Interviewer: A tryptophan, the only one in the target, sits on a helix at the site in question. The target is a Rap1a immunity protein domain-containing protein from Alphaproteobacteria, possibly just one domain of it, and the binder is a nanobody, numbered sequentially.

Target: MMKFNKSLFCMVLTLSAQGLQAQDSEGMKLTSDGRFPMVEELCGLVIGDAFAKLTMLKRQNGSPMSEVMADALDADKTFGLSGTMREMVIDAYERPRFSTKEHRERAVADFANEWMLSCYKAQR

Starting nanobody: QVKLQESGGGLVQPGESLTLSCAVSVRLDNIFPVGWYRQAPGKQREMVASIMGNGGTEYLDSVKGRFTVSRDNTKNTVKLQMNSLKPEDTAIYYCNALKVIGPRFQNYWGQGTQVTVSS

Predicted structure:
Amino acid sequence: MMKFNKSLFCMVLTLSAQGLQAQDSEGMKLTSDGRFPMVEELCGLVIGDAFAKLTMLKRQNGSPMSEVMADALDADKTFGLSGTMREMVIDAYERPRFSTKEHRERAVADFANEWMLSCYKAQR
Amino acid sequence: QVKLQESGGGLVQPGESLTLSCAVSVRLDNIFPVGWYRQAPGKQREMVASIMGNGGTEYLDSVKGRFTVSRDNTKNTVKLQMNSLKPEDTAIYYCNALKVIGPRFQNYWGQGTQVTVSS
Repeated sequence: MMKFNKSLFCMVLTLSAQGLQAQDSEGMKLTSDGRFPMVEELCGLVIGDAFAKLTMLKRQNGSPMSEVMADALDADKTFGLSGTMREMVIDAYERPRFSTKEHRERAVADFANEWMLSCYKAQR
Repeated sequence: QVKLQESGGGLVQPGESLTLSCAVSVRLDNIFPVGWYRQAPGKQREMVASIMGNGGTEYLDSVKGRFTVSRDNTKNTVKLQMNSLKPEDTAIYYCNALKVIGPRFQNYWGQGTQVTVSS
């Protein structure tokens, strides 16, 4: 029976958002034993709940694209995502930035759901 | 458009080895994950081995220790070294890859290569 450690996974992704160079292999190996469940967690937790939400949140808060992209390229290398984060940042910055909290929160949720749906479709 | 082409299948005796190769039409740093799947007649397709862009690997329990997946980014190839082959390993082996284009994950499959281990 394969076990997931969601708490450890979330901790690693939080550190990724803060410049994760000091968090070697431990966070990346959170899924080392989750062959098939890792694929499903990739779409839900990694792509949707962590990376996509964070990326659009930064976009909506007005972060410079250069800073978001630098973090994204580092995450691609660290997590072995082969340019997924780069494409996600590009997509986020092609979308509107909103002025109200409600519209910003909706933009974050919709962005994450779109990426998550595409990821799950690809896993079929 | 990503194209995957498997090679290296064949008929072998139990205990022998084969190396499967998957040629990928784009740079490997633009796709992930790359995986090997197999399907025996009348059975569901199952993941055998995968390799992430950072080199992390995962294996089906029944092949762990016997099979090794590797990638060569300069030749755009992914290989599956299959040692100590058993009749139960008889199947069509498929290479699989994902590519991200905007918010879309695109899934690509090769045509498959037959591996037969005589009983």

What kind of evidence is there?

Designer: Every structure and binding outcome here is computed by a model, and none is measured. Each mutant is built on the running best and compared with it.

Interviewer: What does I101T do in the nanobody's CDR3?

Designer: The starting design has no reliable pose, so Ile101 has no known partners. The mutation is predicted to be harmless but no help. The pose stays uncertain, and Ile101 remains.

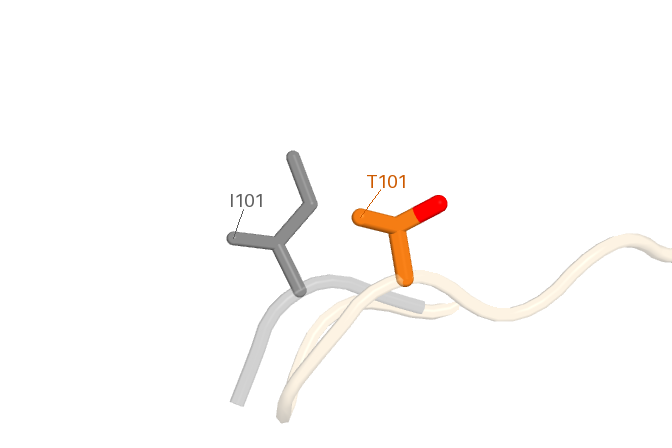
I101T, with no target residue near enough to draw; close-ups show old side chains in gray, new ones in orange and target residues in blue. Only one of the repeated predictions is pictured each time, with dashes for its possible hydrogen bonds; the text counts only contacts that most of the models share.

Interviewer: And F105V, in the same loop?

Designer: Phe105 has no dependable contacts yet either. Computed binding goes down, so it stays. Valine offers less nonpolar surface, but no trustworthy pose confirms that explanation.

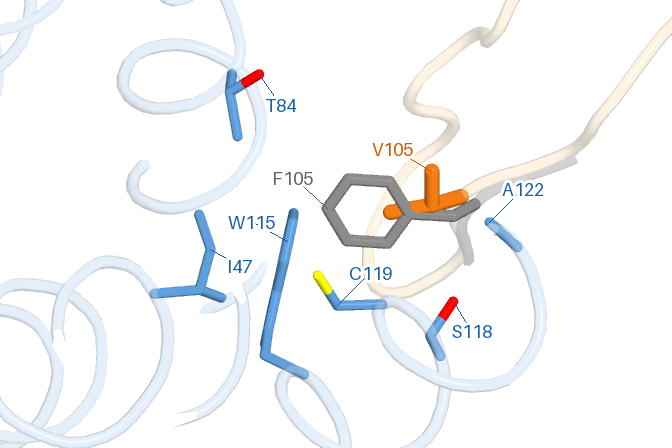
F105V with target Ile47, Trp115 and Cys119.

Interviewer: What about Y59Q in CDR2?

Designer: Tyr59's partners are likewise unknown. The modelled interaction is about the same, still without a settled pose, and the starting design remains the running best.

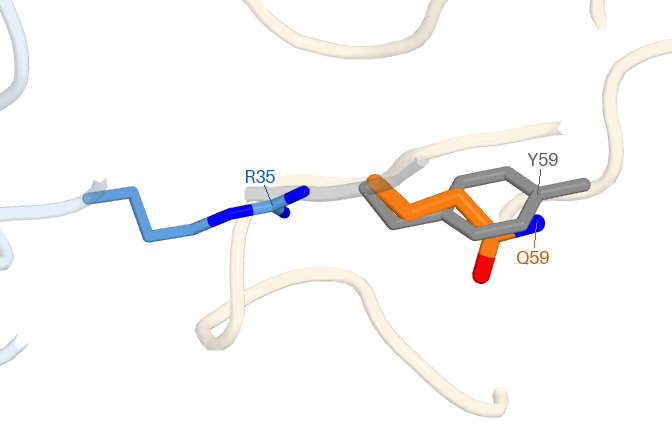
Y59Q with target Arg35, the old binder laid onto the new pose.

Interviewer: How does N30S/G56A/N107H fare, with a mutation in each CDR?

Designer: None of the old residues has established contacts. The modelled interaction gets stronger, making this the running best. A credible pose appears: His107 rests against target Ala122 and hydrogen-bonds to its backbone, Ser30 grazes target Ser82, and Ala56 has no steady partner. The histidine is a plausible contributor, though nothing isolates it.

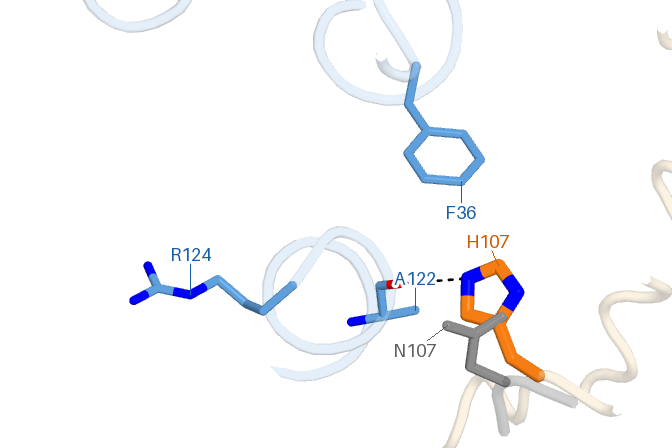
N107H with target Phe36, Ala122 and Arg124.

Interviewer: What happens with G53I/N54P/G102K?

Designer: In CDR2, Gly53 makes a backbone hydrogen bond with target Gly80, and Asn54 lies against that same residue. In CDR3, Gly102's backbone bonds to target Glu87. Computed binding goes down sharply, the pose dissolves, and the mutant is dropped. Such close backbone approaches may leave little room for bulky side chains or a rigid proline.

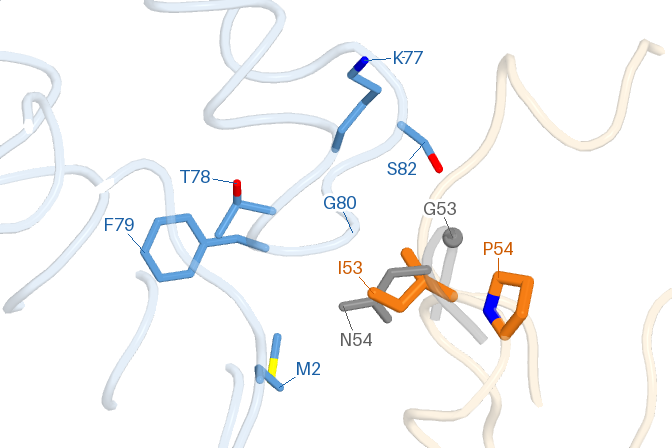
G53I/N54P laid onto the earlier pose, with target Phe79, Gly80 and Ser82.

Interviewer: And F32D/L98V/F105W?

Designer: Phe32 in CDR1 packs against target Leu42, Gly80, Leu81 and Ser82, while Leu98 in CDR3 brushes Ala122. Phe105 sits among target Thr84, Trp115, Ser118, Cys119 and Ala122. The set is predicted to be very harmful and is discarded, with no convincing pose left. Aspartate would put a charge against leucines, and tryptophan may be too large, but their effects cannot be separated.

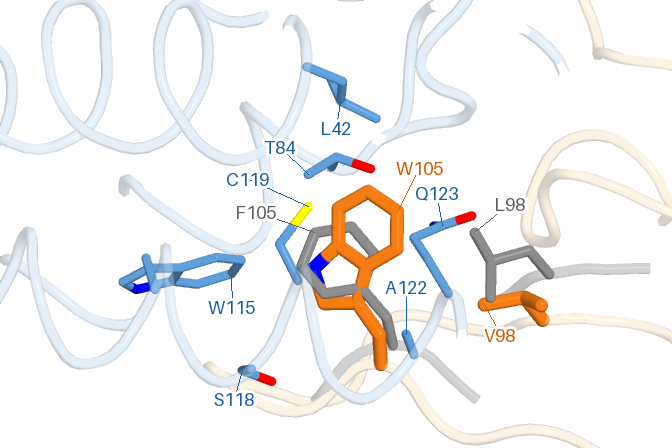
L98V/F105W with target Leu42, Trp115 and Ala122.

Interviewer: What comes of L28N/P103V/R104Y?

Designer: Leu28 in CDR1 and Arg104 in CDR3 only skim target Ser82 and Ser118, respectively. Pro103 nestles against target Asp91, Glu114 and Trp115, its backbone bonded to Ser118. The modelled interaction gets much weaker and the pose becomes unreliable, so all three stay unchanged. Losing proline is my main suspect, since its ring both shapes the loop and suits an aromatic neighbour.

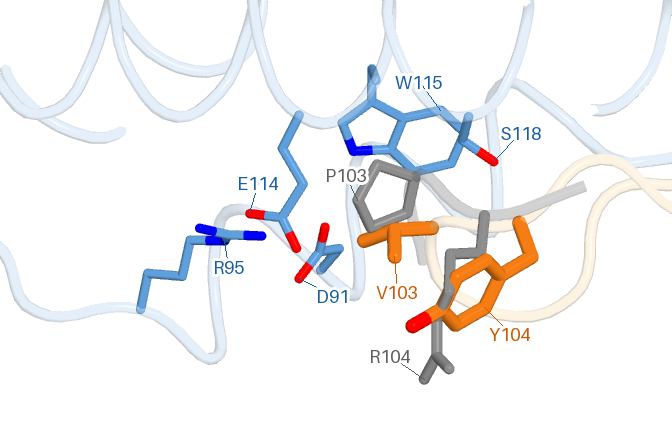
P103V/R104Y with target Asp91, Glu114, Trp115 and Ser118.

Interviewer: How about S30D/F32Y/V100Q?

Designer: Ser30 lightly touches target Ser82, Phe32 lies by the target leucines, and Val100 in CDR3 packs against target Thr84, Glu87 and Trp115. This is predicted to weaken binding greatly and is rejected. No clear pose survives. Each mutation adds polarity, which could be costly where nonpolar surfaces meet.

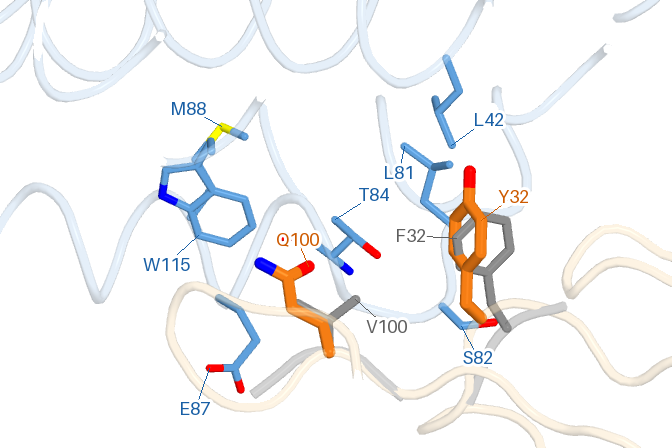
F32Y/V100Q laid onto the earlier pose, with target Leu42, Leu81, Glu87 and Trp115.

Interviewer: What does F105V do on this running best?

Designer: Here Phe105 spans the target surface from Thr84 to Trp115 and Ala122, with a backbone bond to Ser118. Computed binding goes down steeply, the pose is lost, and phenylalanine stays. This mutation stands alone, so the ring itself appears important: valine probably cannot fill the same space.

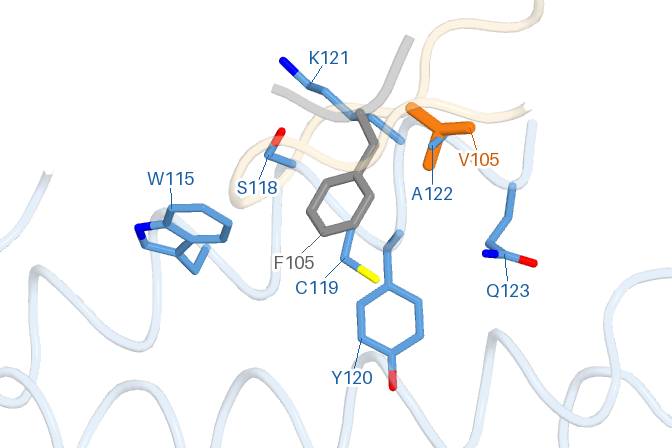
F105V laid onto the earlier pose, with target Trp115, Ser118, Cys119 and Ala122.

Interviewer: And M52G in CDR2?

Designer: Met52 leans on target Met38. The mutation is predicted to be harmful and is not kept. Gly52 holds no steady contact, although the binder's Glu58 now meets target Arg35. That apparently fails to make up for a missing hydrophobic side chain.

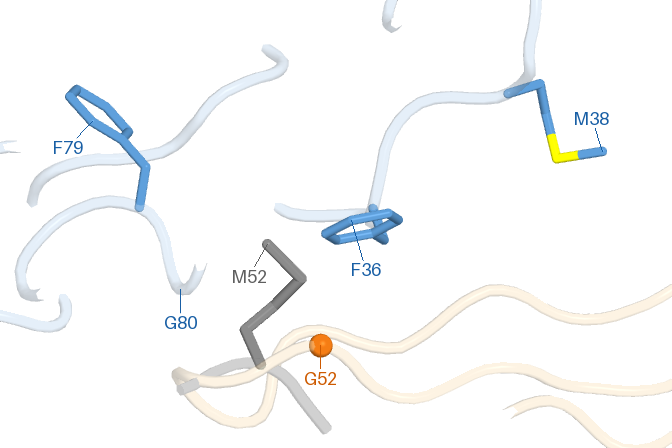
M52G with target Phe36, Met38 and Phe79.

Interviewer: What about P33Q in CDR1?

Designer: Pro33 has no consistent target partner. Computed binding goes up substantially, giving a new running best. Gln33 only just reaches target Gln123, but the pose shifts: the binder's Met52 gains target Phe36, while Phe105 leaves target Thr84. So light a contact hardly explains the gain. Removing proline may let the nanobody settle differently.

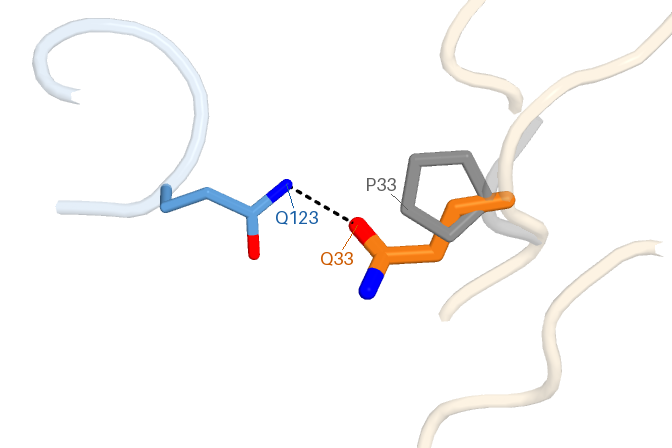
P33Q with target Gln123, the old binder laid onto the new pose.

Interviewer: What does E58A do in CDR2?

Designer: Glu58 is in glancing contact with target Arg35 and Met38. The mutation is predicted to strengthen binding and is carried forward. The pose moves again, and Ala58 tucks against target Met28, Leu30, Phe36 and Pro37. The binder's Met47 also gains target Leu30, Tyr59 meets Gly27, and Thr57 pairs backbones with Met28. A small, uncharged side chain probably lets this greasy target loop come close.

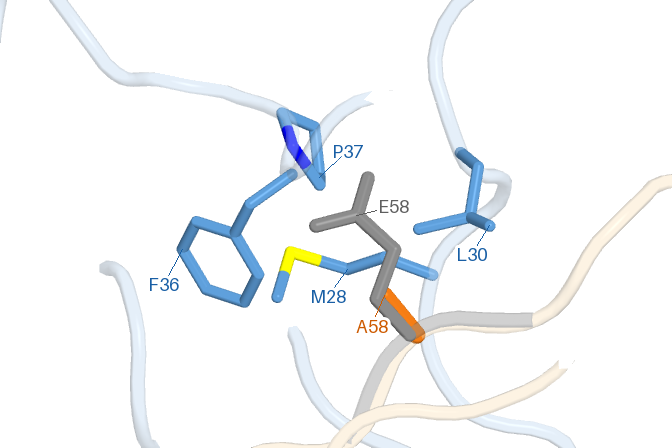
E58A with target Met28, Leu30, Phe36 and Pro37, the old binder laid onto the new pose.

Interviewer: And I31L/M52L/L98I?

Designer: Ile31 in CDR1 bonds through its backbone to target Ser82, Met52 packs against target Phe36 and Leu42, and Leu98 against Ala122. The modelled interaction gets stronger, and this becomes the running best. Leu31 and Leu52 keep those partners, while Ile98 merely brushes target Ala122 and Gln123. The binder's Ser50 gains target Phe36, and Phe105 loses its bond to Ser118. A subtly better hydrophobic fit is possible, but the contacts single out no cause.

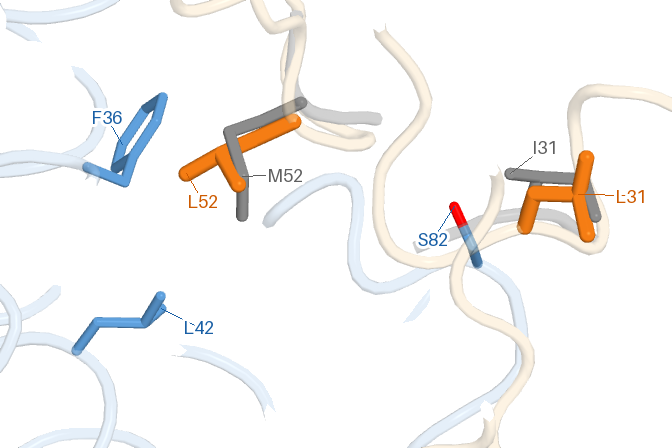
I31L/M52L with target Phe36, Leu42 and Ser82.

Interviewer: How does D29N/L31P/S50A compare?

Designer: Asp29 in CDR1 grazes target Ser82, Leu31 has its backbone bond there, and Ser50 in CDR2 touches target Phe36. Computed binding goes down, so the running best stands. All those contacts persist, and Asn29 also skims target Gly83, which leaves the loss unexplained. Proline might strain the loop.

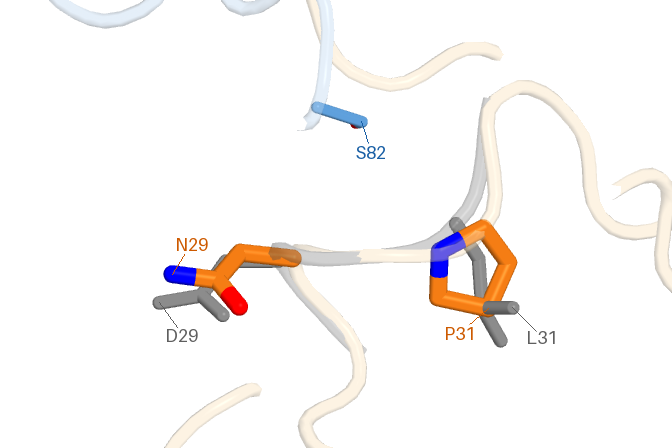
D29N/L31P with target Ser82.

Interviewer: And L31K/A56H/H107I?

Designer: Leu31 bonds to target Ser82, and Ala56 lightly touches target Gly19, Asp24, Met28 and Phe36. His107 packs and hydrogen-bonds at target Ala122. The combination is predicted to weaken binding severely, leaves no dependable pose, and is set aside. Isoleucine cannot make histidine's side-chain hydrogen bond, though crowding at position 56 or the new charge at 31 could also contribute.

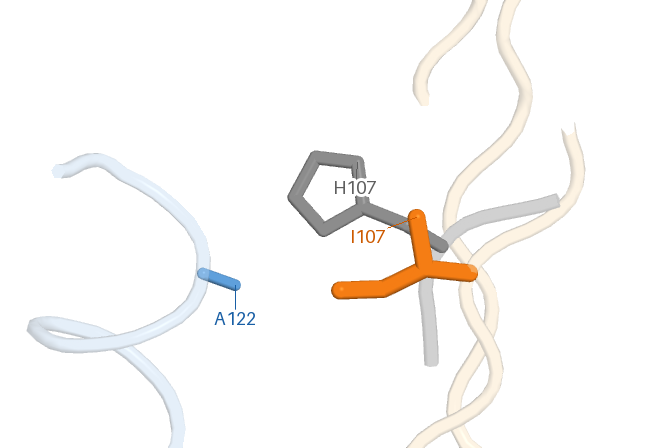
H107I laid onto the earlier pose, with target Ala122.

Interviewer: Which design comes out best overall?

Designer: The one carrying N30S/I31L/P33Q/M52L/G56A/E58A/L98I/N107H. Its modelled interaction is far stronger than the start's, and its predicted interface is confident.

Final nanobody: QVKLQESGGGLVQPGESLTLSCAVSVRLDSLFQVGWYRQAPGKQREMVASILGNGATAYLDSVKGRFTVSRDNTKNTVKLQMNSLKPEDTAIYYCNAIKVIGPRFQHYWGQGTQVTVSS

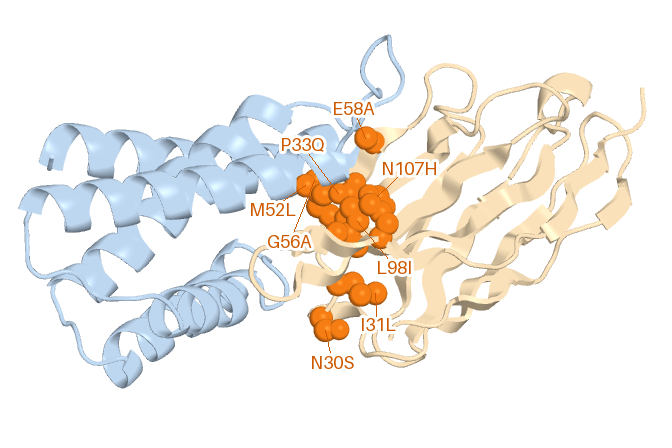
The final complex, with the target in pale blue, the binder in pale orange and side chains that differ from the start as orange spheres.

Interviewer: So what does this target want from a binder?

Designer: The predictions favor nonpolar packing in two areas. Around target Trp115, the binder uses Val100, Pro103 and especially the ring of Phe105, with His107 bonding to target Ala122. Around target Phe36 and Leu42, it uses hydrophobic Phe32 and Leu52, with small Ala58 admitting the loop that carries target Met28.

Polar contacts complete the modelled interface. Gln33 hydrogen-bonds to target Gln123, and framework Asp61 forms a salt bridge with target Lys29. The binder's backbone bonds at Asn54, Thr57, Tyr59 and Gly102.

The predictions disfavor proline at binder position 33, glutamate at 58, glycine at 52 and valine at 105. Less certainly, since those mutations come in groups, they argue against polar replacements for Phe32 and Val100, added bulk at Gly53 and Gly102, and losing Pro103 or His107.